The target is a cold-shock protein from Hyphomicrobiales, or possibly one domain of it, and the binder is a 125-residue nanobody.

Target sequence: MQPYSARAPAAVTPHGIFIQPDDGGADVFVHISAVERAGLRGLNDGQKIKYEIVQDRRSGKSSADNLSVD

Starting nanobody: QVQLVESGGGSVQAGGSLRLSCAASGQTSSIRSMGWFRQAPGKEREGVAALNVKFGTTYYADSVKGRFTVSLDNAKNTVYLQMNSLKPEDTALYYCAAGTQYLLRMFRPEDYDYWGQGTQVTVSA

Predicted starting complex, target first:
């Protein structure tokens, strides 16, 4: 059940981070809350992250969630 | 590891300005987050301003927005806090902090790995 992997950070903003998919796709946004749910206080440079794509039902926008790191 | 030394503190009258410096030495290439905190007597340490080293994103407490500016000189491994329009309530011991991760919350003291000794700022009415 592990659909995607990426490297982080590609960008850091006050509301979250952008991660760069390993498959070369567009950067994916991760809300601060999703990173906190994964038990992380921050990210290392070049951090490899496994994640799932979830969609906000209100906006229809996608973001990464259910993160895990090794 | 990393040592942080603050300087530039002092006494000024309300409305005045001061510029604090925080010089980092040691394994400075490992630093990813830097922040300024302050603590007044009888109060908890609070975040003031912070930045992300690689991306340059800056963060400010609401109480200092528009008056304080945080900046970084990578060549000197030095972060600055320019404090303008100072008020008596800005009186505190100011600390520099550094973290080795890109932090999610910039104003949580427990997330920072290294701390300076502090420099006193006193603003008289």
């Amino acid at each position: 059940m592990q659909p995607y992997s990426a490297r982080a950070p590609a960008a850091v903003t006050p509301h979250g981070i952008f991660i760069q998919p390993d498959d070369g796709g567009a950067d994916v946004f991760v809300h601060i809350s999703a990173v906190e749910r994964a038990g992380l206080r921050g990210l290392n440079d070049g951090q490899k992250i496994k994640y799932e794509i979830v969609q906000d039902r209100r906006s229809g926008k996608s973001s990464a969630d259910n993160l895990s790191v090794d | 590891q990393v040592q942080l030394v603050e300087s530039g503190g002092g006494s000024v009258q309300a409305g005045g300005s001061l510029r604090l410096s925080c010089a980092a030495s040691g394994q400075t290439s490992s630093i990813r987050s830097m922040g300024w905190f302050r603590q007044a007597p009888g109060k908890e340490r609070e975040g003031v301003a912070a930045l992300n080293v690689k991306f340059g994103t800056t963060y400010y407490a609401d109480s200092v927005k528009g008056r304080f500016t945080v900046s970084l000189d990578n060549a000197k491994n030095t972060v600055y806090l320019q404090m303008n329009s100072l008020k008596p309530e800005d009186t505190a011991l100011y600390y520099c902090a550094a973290g080795t991760q890109y932090l999610l919350r910039m104003f949580r003291p427990e997330d920072y790995d290294y701390w300076g000794q502090g420099t006193q700022v006193t603003v008289s009415a």

The site includes the target's stretch from Pro9 to Pro14, nearby Ile17, a helix bearing Ile32, Val35 and Glu36, and a loop from Leu40 to Asp45. Numbering is sequential along each chain, with no antibody scheme applied. All structures and outcomes here are computed, and none has been measured. Each variant is compared with the parent, the best design up to that point.

## Variant 1: D111Q

Would ordering D111Q give us a better predicted binder? No, a worse one. In CDR3, Gln111 keeps the aspartate's packing and backbone hydrogen bond to the target's Arg41, while the binder's Gln101 loses touch with Leu43. Removing a negative charge beside an arginine may be the cost.

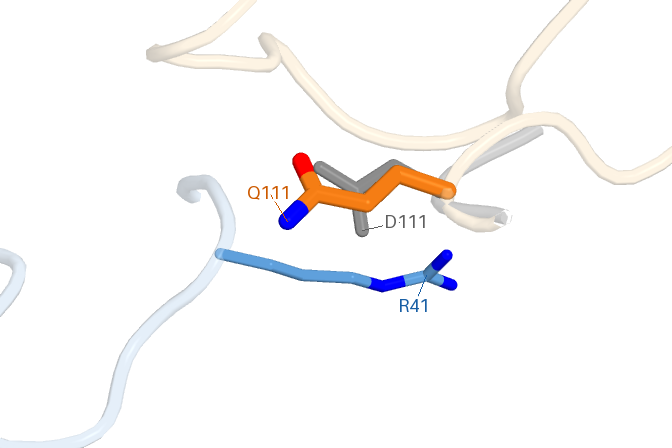
D111Q beside the target's Arg41, with the old side chain gray, the new one orange and target residues blue. In every panel, a dashed line is a polar contact in that particular model; the text follows the consensus of the predictions, so the two can differ.

## Variant 2: D113E

What does D113E do to target engagement? It probably strengthens it. The longer CDR3 side chain gives up its salt bridge with the target's Arg41, and the binder's Gln101 loses its hydrogen bond to that arginine. However, the binder's Asp111 now forms a salt bridge with Arg41, perhaps a better-placed pairing. D113E joins the parent.

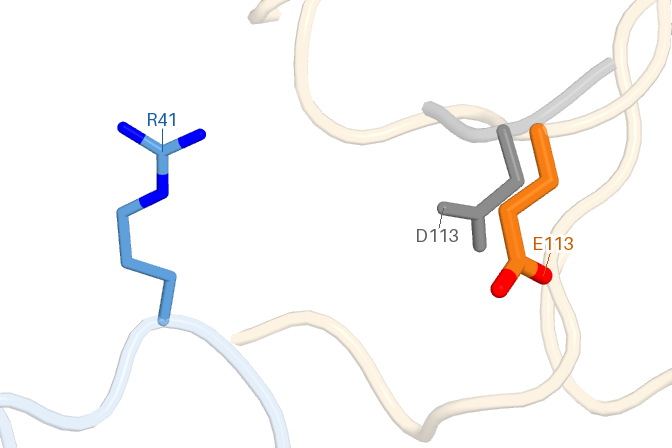
D113E and the target's Arg41.

## Variant 3: Y59F, Q101T, Y102W

If we make Y59F, Q101T and Y102W, do we lose predicted affinity? Yes, it falls sharply, and no reliable binding arrangement emerges. In the parent, Tyr59 of CDR2 rests on the target's Pro14, while Gln101 and Tyr102 of CDR3 hydrogen-bond along its Leu43 to Asp45 segment. Shortening one loop-binding residue and enlarging its neighbor could spoil that fit, but the mutations cannot be judged separately.

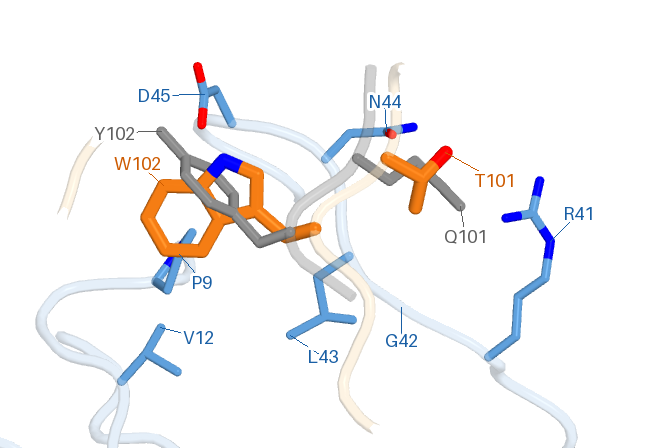
Y102W and Q101T with the target's Pro9, Val12 and Arg41 to Asp45.

## Variant 4: K54D, F55L, Y102I

If the binder carried K54D, F55L and Y102I, would its modelled binding get stronger? No, it would weaken greatly, leaving the pose uncertain. K54D puts a negative charge in CDR2 near the target's Asp45. F55L removes the ring covering target residues Pro9 to Val12, and Y102I removes a side chain able to hydrogen-bond to Asp45. Any of these could contribute. The parent stays.

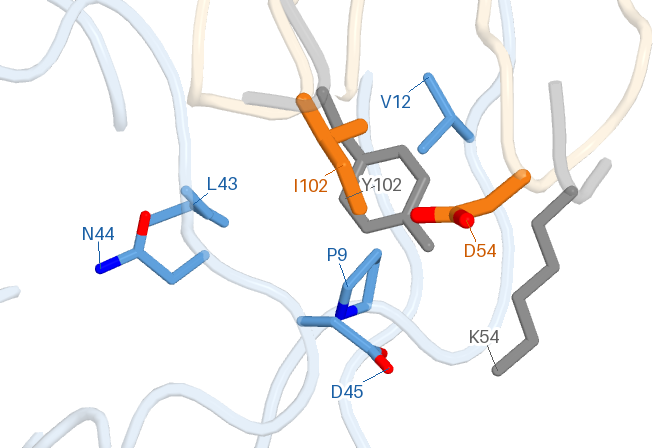
Y102I and K54D with the target's Pro9, Val12, Leu43, Asn44 and Asp45.

## Variant 5: R108Y

Is R108Y expected to give a better binder than we have now? No, a worse one. Arg108 in CDR3 forms a salt bridge with the target's Glu36, although it sits near the like-charged Arg41. Tyrosine makes no lasting contact. The binder's Arg105 also loses Glu36 and Ile32, and its Leu104 trades Ile32 for the target's loop. In this parent, the lost hold on the helix seems to go uncompensated.

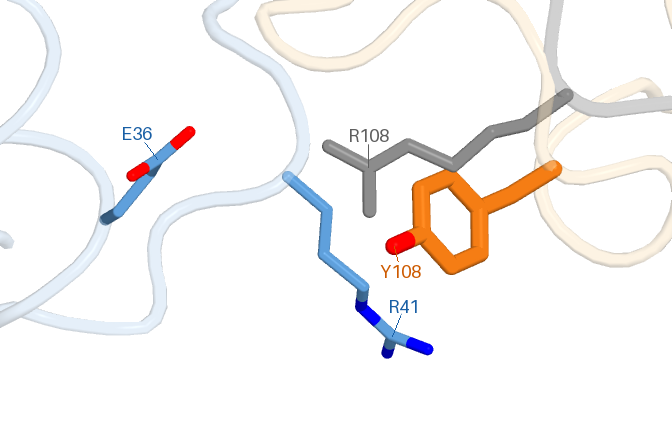
R108Y with the target's Glu36 and Arg41.

## Variant 6: Y59R, L103Y, L104F

How do Y59R, L103Y and L104F affect engagement? They probably weaken it. Arg59 loses the tyrosine's packing on the target's Pro14, and position 103 in CDR3 still only grazes Arg41 and Gly42. Phe104 reaches more of the target than leucine does, adding Ile17, Leu40, Gly42 and Leu43, but the wider contact does not rescue the combination.

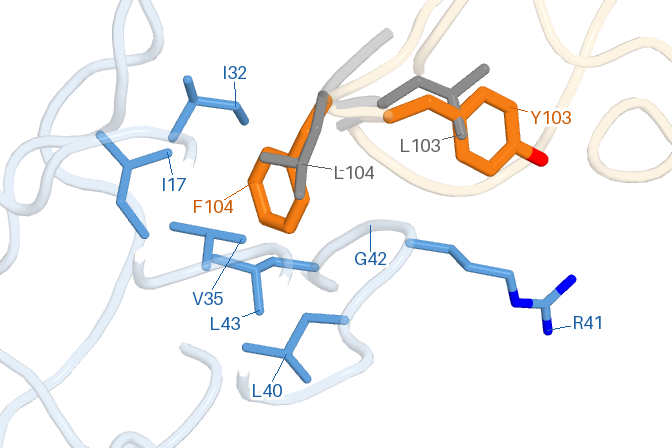
L104F and L103Y with the target's Ile17, Ile32, Val35 and Leu40 to Leu43.

## Variant 7: R32K, F55Y, R105G

Do R32K, F55Y and R105G cost us predicted affinity? Yes, a great deal. In CDR1, Lys32 keeps the charge but loses the arginine's salt bridge with the target's Asp45. Tyr55 gains a hydrogen bond to the backbone of Pro9 but leaves Ala10. Gly105 gives up Ile32 and Glu36, and the binder's Gln101 loses its hydrogen bond to Asn44. The losses are too scattered to blame on one mutation.

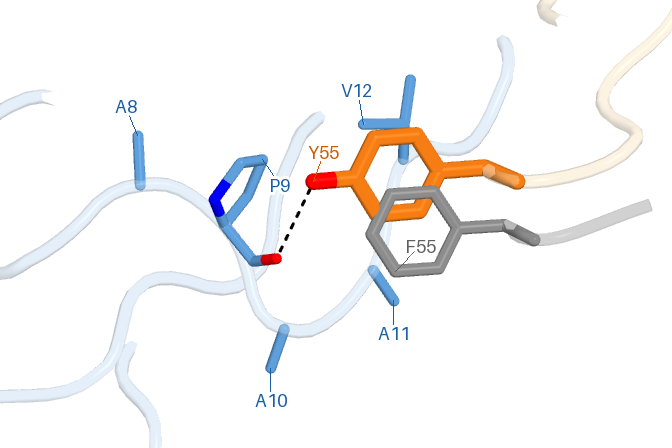
F55Y with the target's Ala8 to Val12.

## Variant 8: N52V

Would N52V make the modelled binding stronger? Yes, it would. Both asparagine and valine at this CDR2 position just brush the target's Val12, so the contacts do not explain the gain. A nonpolar side chain may suit that neighbor better, or help shape CDR2. N52V is carried forward.

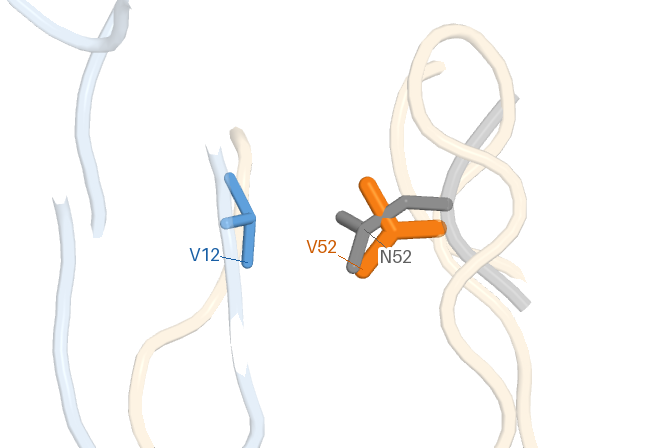
N52V beside the target's Val12.

## Variant 9: V52I, G99S, R108Y

Would ordering V52I, G99S and R108Y give a better predicted binder? No, an equivalent one. Ile52 still only skims the target's Val12, and position 99 in CDR3 stays out of contact. The binder's positions 108 and 105 again lose their salt bridges with Glu36. Something here, possibly another mutation or the changed parent, appears to offset the earlier cost of R108Y. The parent is unchanged.

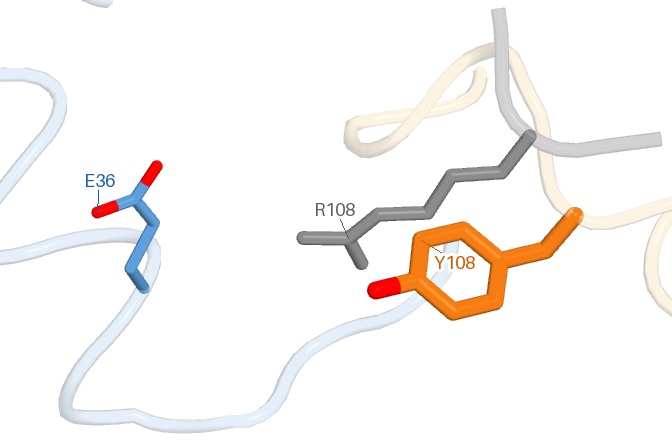
R108Y and the target's Glu36.

## Variant 10: M106G

What follows from M106G for engagement? Probably no change. Neither methionine nor glycine at this CDR3 position holds a contact with the target in this parent, which may explain the tolerance. Elsewhere the binder packs less on Ile32 and Asp45 and more on Val12 and Arg41. Met106 stays.

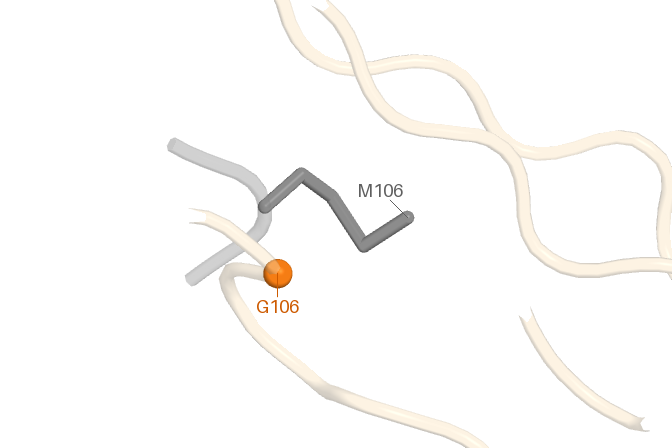
M106G, with no target residue close enough to be drawn.

## Variant 11: L103Y

If we make L103Y alone, does predicted affinity fall? No, it holds about level. Tyrosine, like leucine, lies at the fringe of the target's Arg41 and Gly42. The binder's Glu110 gains a salt bridge with Arg41 as Asp111 loses its packing there. The mutation is not kept, but its neutrality points suspicion toward the other mutations in variant 6.

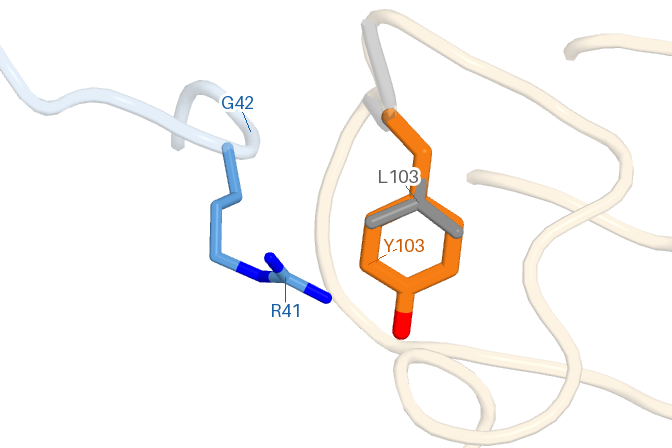
L103Y with the target's Arg41 and Gly42.

## Variant 12: L104F

If the binder carried only L104F, would its computed binding get stronger? No, it would weaken markedly. Phenylalanine keeps the leucine's contacts, including the backbone pairing with the target's Arg41, and adds Ile17, Gly42 and Leu43. Meanwhile the binder's Arg108 loses its salt bridge with Glu36. The ring may be too bulky for this hydrophobic patch, so touching more residues need not mean fitting better.

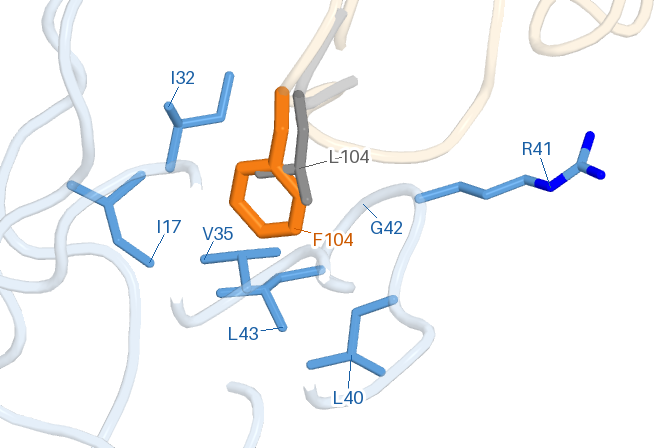
L104F among the target's Ile17, Ile32, Val35 and Leu40 to Leu43.

## Variant 13: L103V

Is L103V predicted to improve on the parent? No, it gives a worse binder. Valine has the same faint contact with the target's Arg41 and Gly42, and the binder's Lys54 even gains a salt bridge with Asp45, so contacts do not account for the drop. Unlike leucine and tyrosine, valine branches next to the backbone, which might disfavor the shape CDR3 needs.

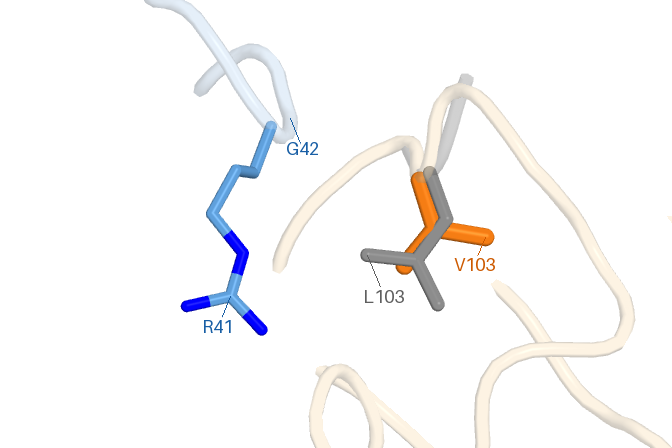
L103V with the target's Arg41 and Gly42.

## Variant 14: L103W, L104Y, D111W

What consequence do L103W, L104Y and D111W have for engagement? It is probably much weaker. Trp103 packs against the target's Arg41 and Gly42, but Tyr104 loses the backbone pairing with Arg41 and hydrogen-bonds to the backbone of Leu40 instead. The salt bridges from binder position 111 to Arg41 and from Arg108 to Glu36 both disappear. The result fits earlier setbacks with a ring at 104 or no charge at 111, without isolating either.

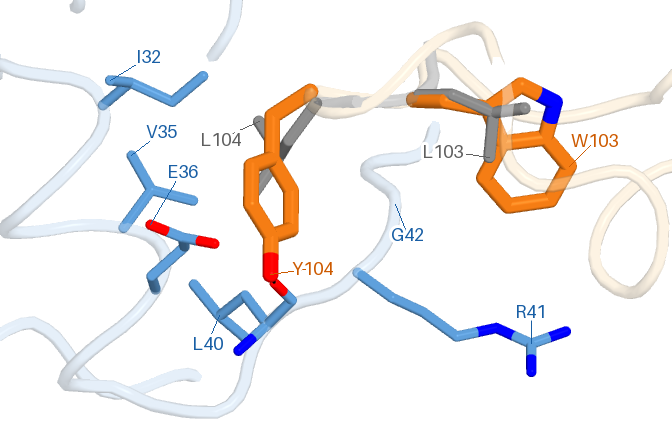
L104Y and L103W with the target's Ile32, Val35, Glu36 and Leu40 to Gly42.

## Variant 15: T57R

With T57R, do we lose modelled affinity? Yes, it falls steeply. Thr57 in CDR2 hydrogen-bonds to the backbone of the target's Val12 and packs on Thr13 and Pro14. Arginine retains only Pro14. A short side chain with a hydroxyl seems suited to this close approach to the strand, where a long, charged one is not.

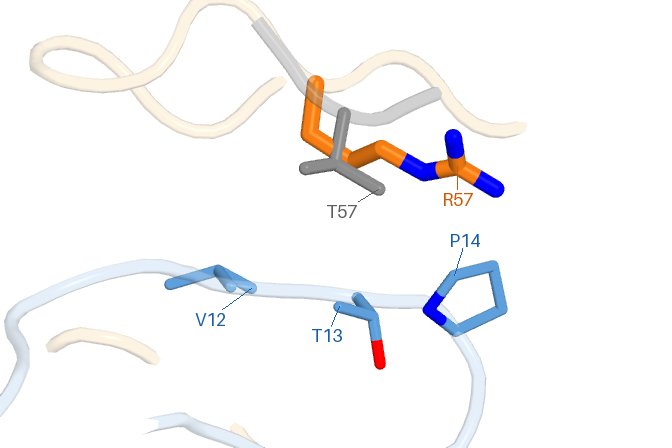
T57R with the target's Val12, Thr13 and Pro14.

## Variant 16: Y102H, R105G, R108Y

If the binder carried Y102H, R105G and R108Y, would its predicted binding get stronger? Yes, it would. His102 loses the tyrosine's packing on the target's Asn44 but preserves the Pro9 contact, the backbone pairing with Leu43 and the hydrogen bond to Asp45. Both arginines give up Glu36, and Tyr108 now packs on Arg41, replacing a like-charge encounter. The binder's Leu104 moves from Ile32 and Val35 toward Val12 and Leu43.

Removing Arg105 may let Tyr108 settle on Arg41, which it does not do in the earlier variants. The gain belongs to the combination, and all three mutations join the parent.

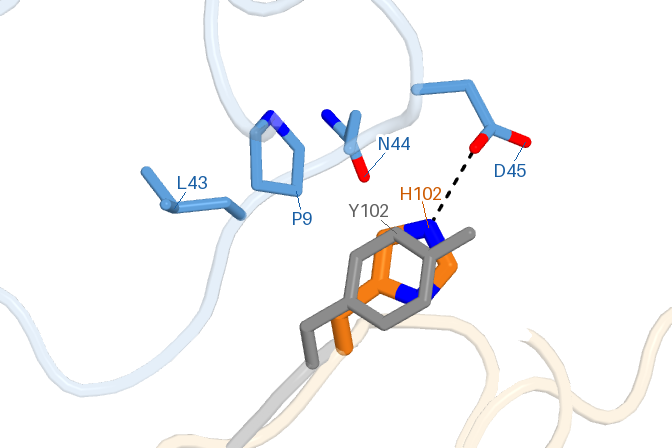
Y102H with the target's Pro9, Leu43, Asn44 and Asp45.

## Variant 17: R32I

Would ordering R32I give a better predicted binder? No, a far worse one. Isoleucine cannot form the arginine's salt bridge and only grazes the target's Asp45. The binder's Met106 also loses the packing on Glu36 and Arg41 that it has in this parent. Since lysine also misses Asp45 in variant 7, arginine's reach and geometry probably matter along with its charge.

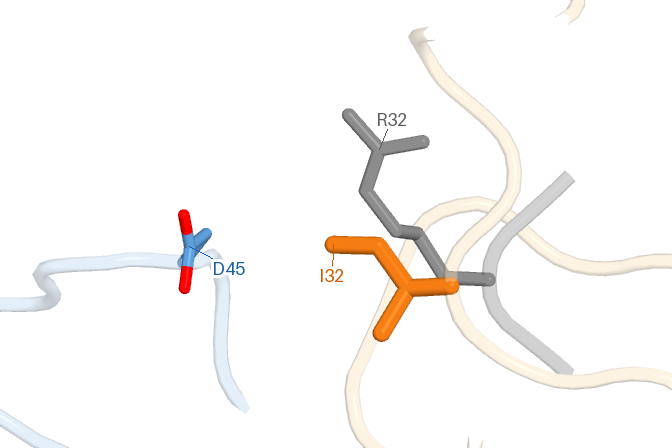
R32I and the target's Asp45.

## What this target wants

The best design is variant 16, which carries N52V, Y102H, R105G, R108Y and D113E. It is predicted to bind far better than the starting nanobody, and its interface is modelled with confidence.

Final nanobody: QVQLVESGGGSVQAGGSLRLSCAASGQTSSIRSMGWFRQAPGKEREGVAALVVKFGTTYYADSVKGRFTVSLDNAKNTVYLQMNSLKPEDTALYYCAAGTQHLLGMFYPEDYEYWGQGTQVTVSA

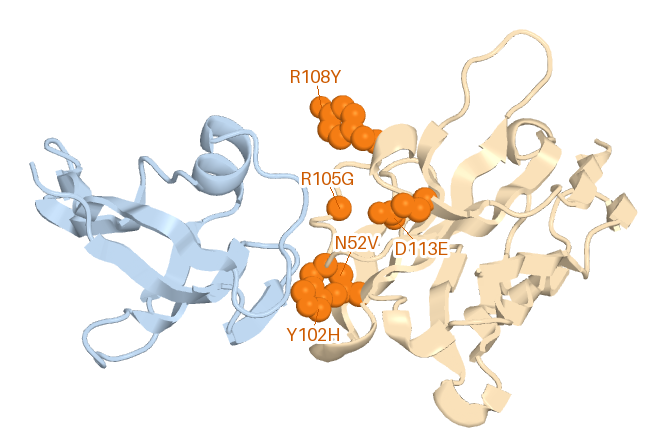
The final complex, with the target pale blue, the binder pale orange and side chains that differ from the start as orange spheres.

Around the target's Asp45, the predictions favor arginine at binder position 32, supported by Lys54 and a hydrogen bond from His102. Along Pro9 to Pro14, they favor a small hydroxyl side chain at 57 and valine over asparagine at 52. Phe55 and Tyr59 supply aromatic packing there, though neither is tested alone.

In CDR3, Gln101 hydrogen-bonds to the target's Asn44, and the backbones of His102 and Leu104 pair with Leu43 and Arg41. The predictions favor leucine at 104 for the hydrophobic patch and a negative charge at 111 for Arg41, which also meets the binder's Glu110, Met106 and Tyr108. Glutamate is preferred at 113, apparently indirectly. Salt bridges to Glu36 are dispensable when His102, Gly105 and Tyr108 come together.

The predictions argue against aromatic rings at 104, valine at 103, arginine at 57, removing the charge at 32 or 111, and introducing Tyr108 on its own.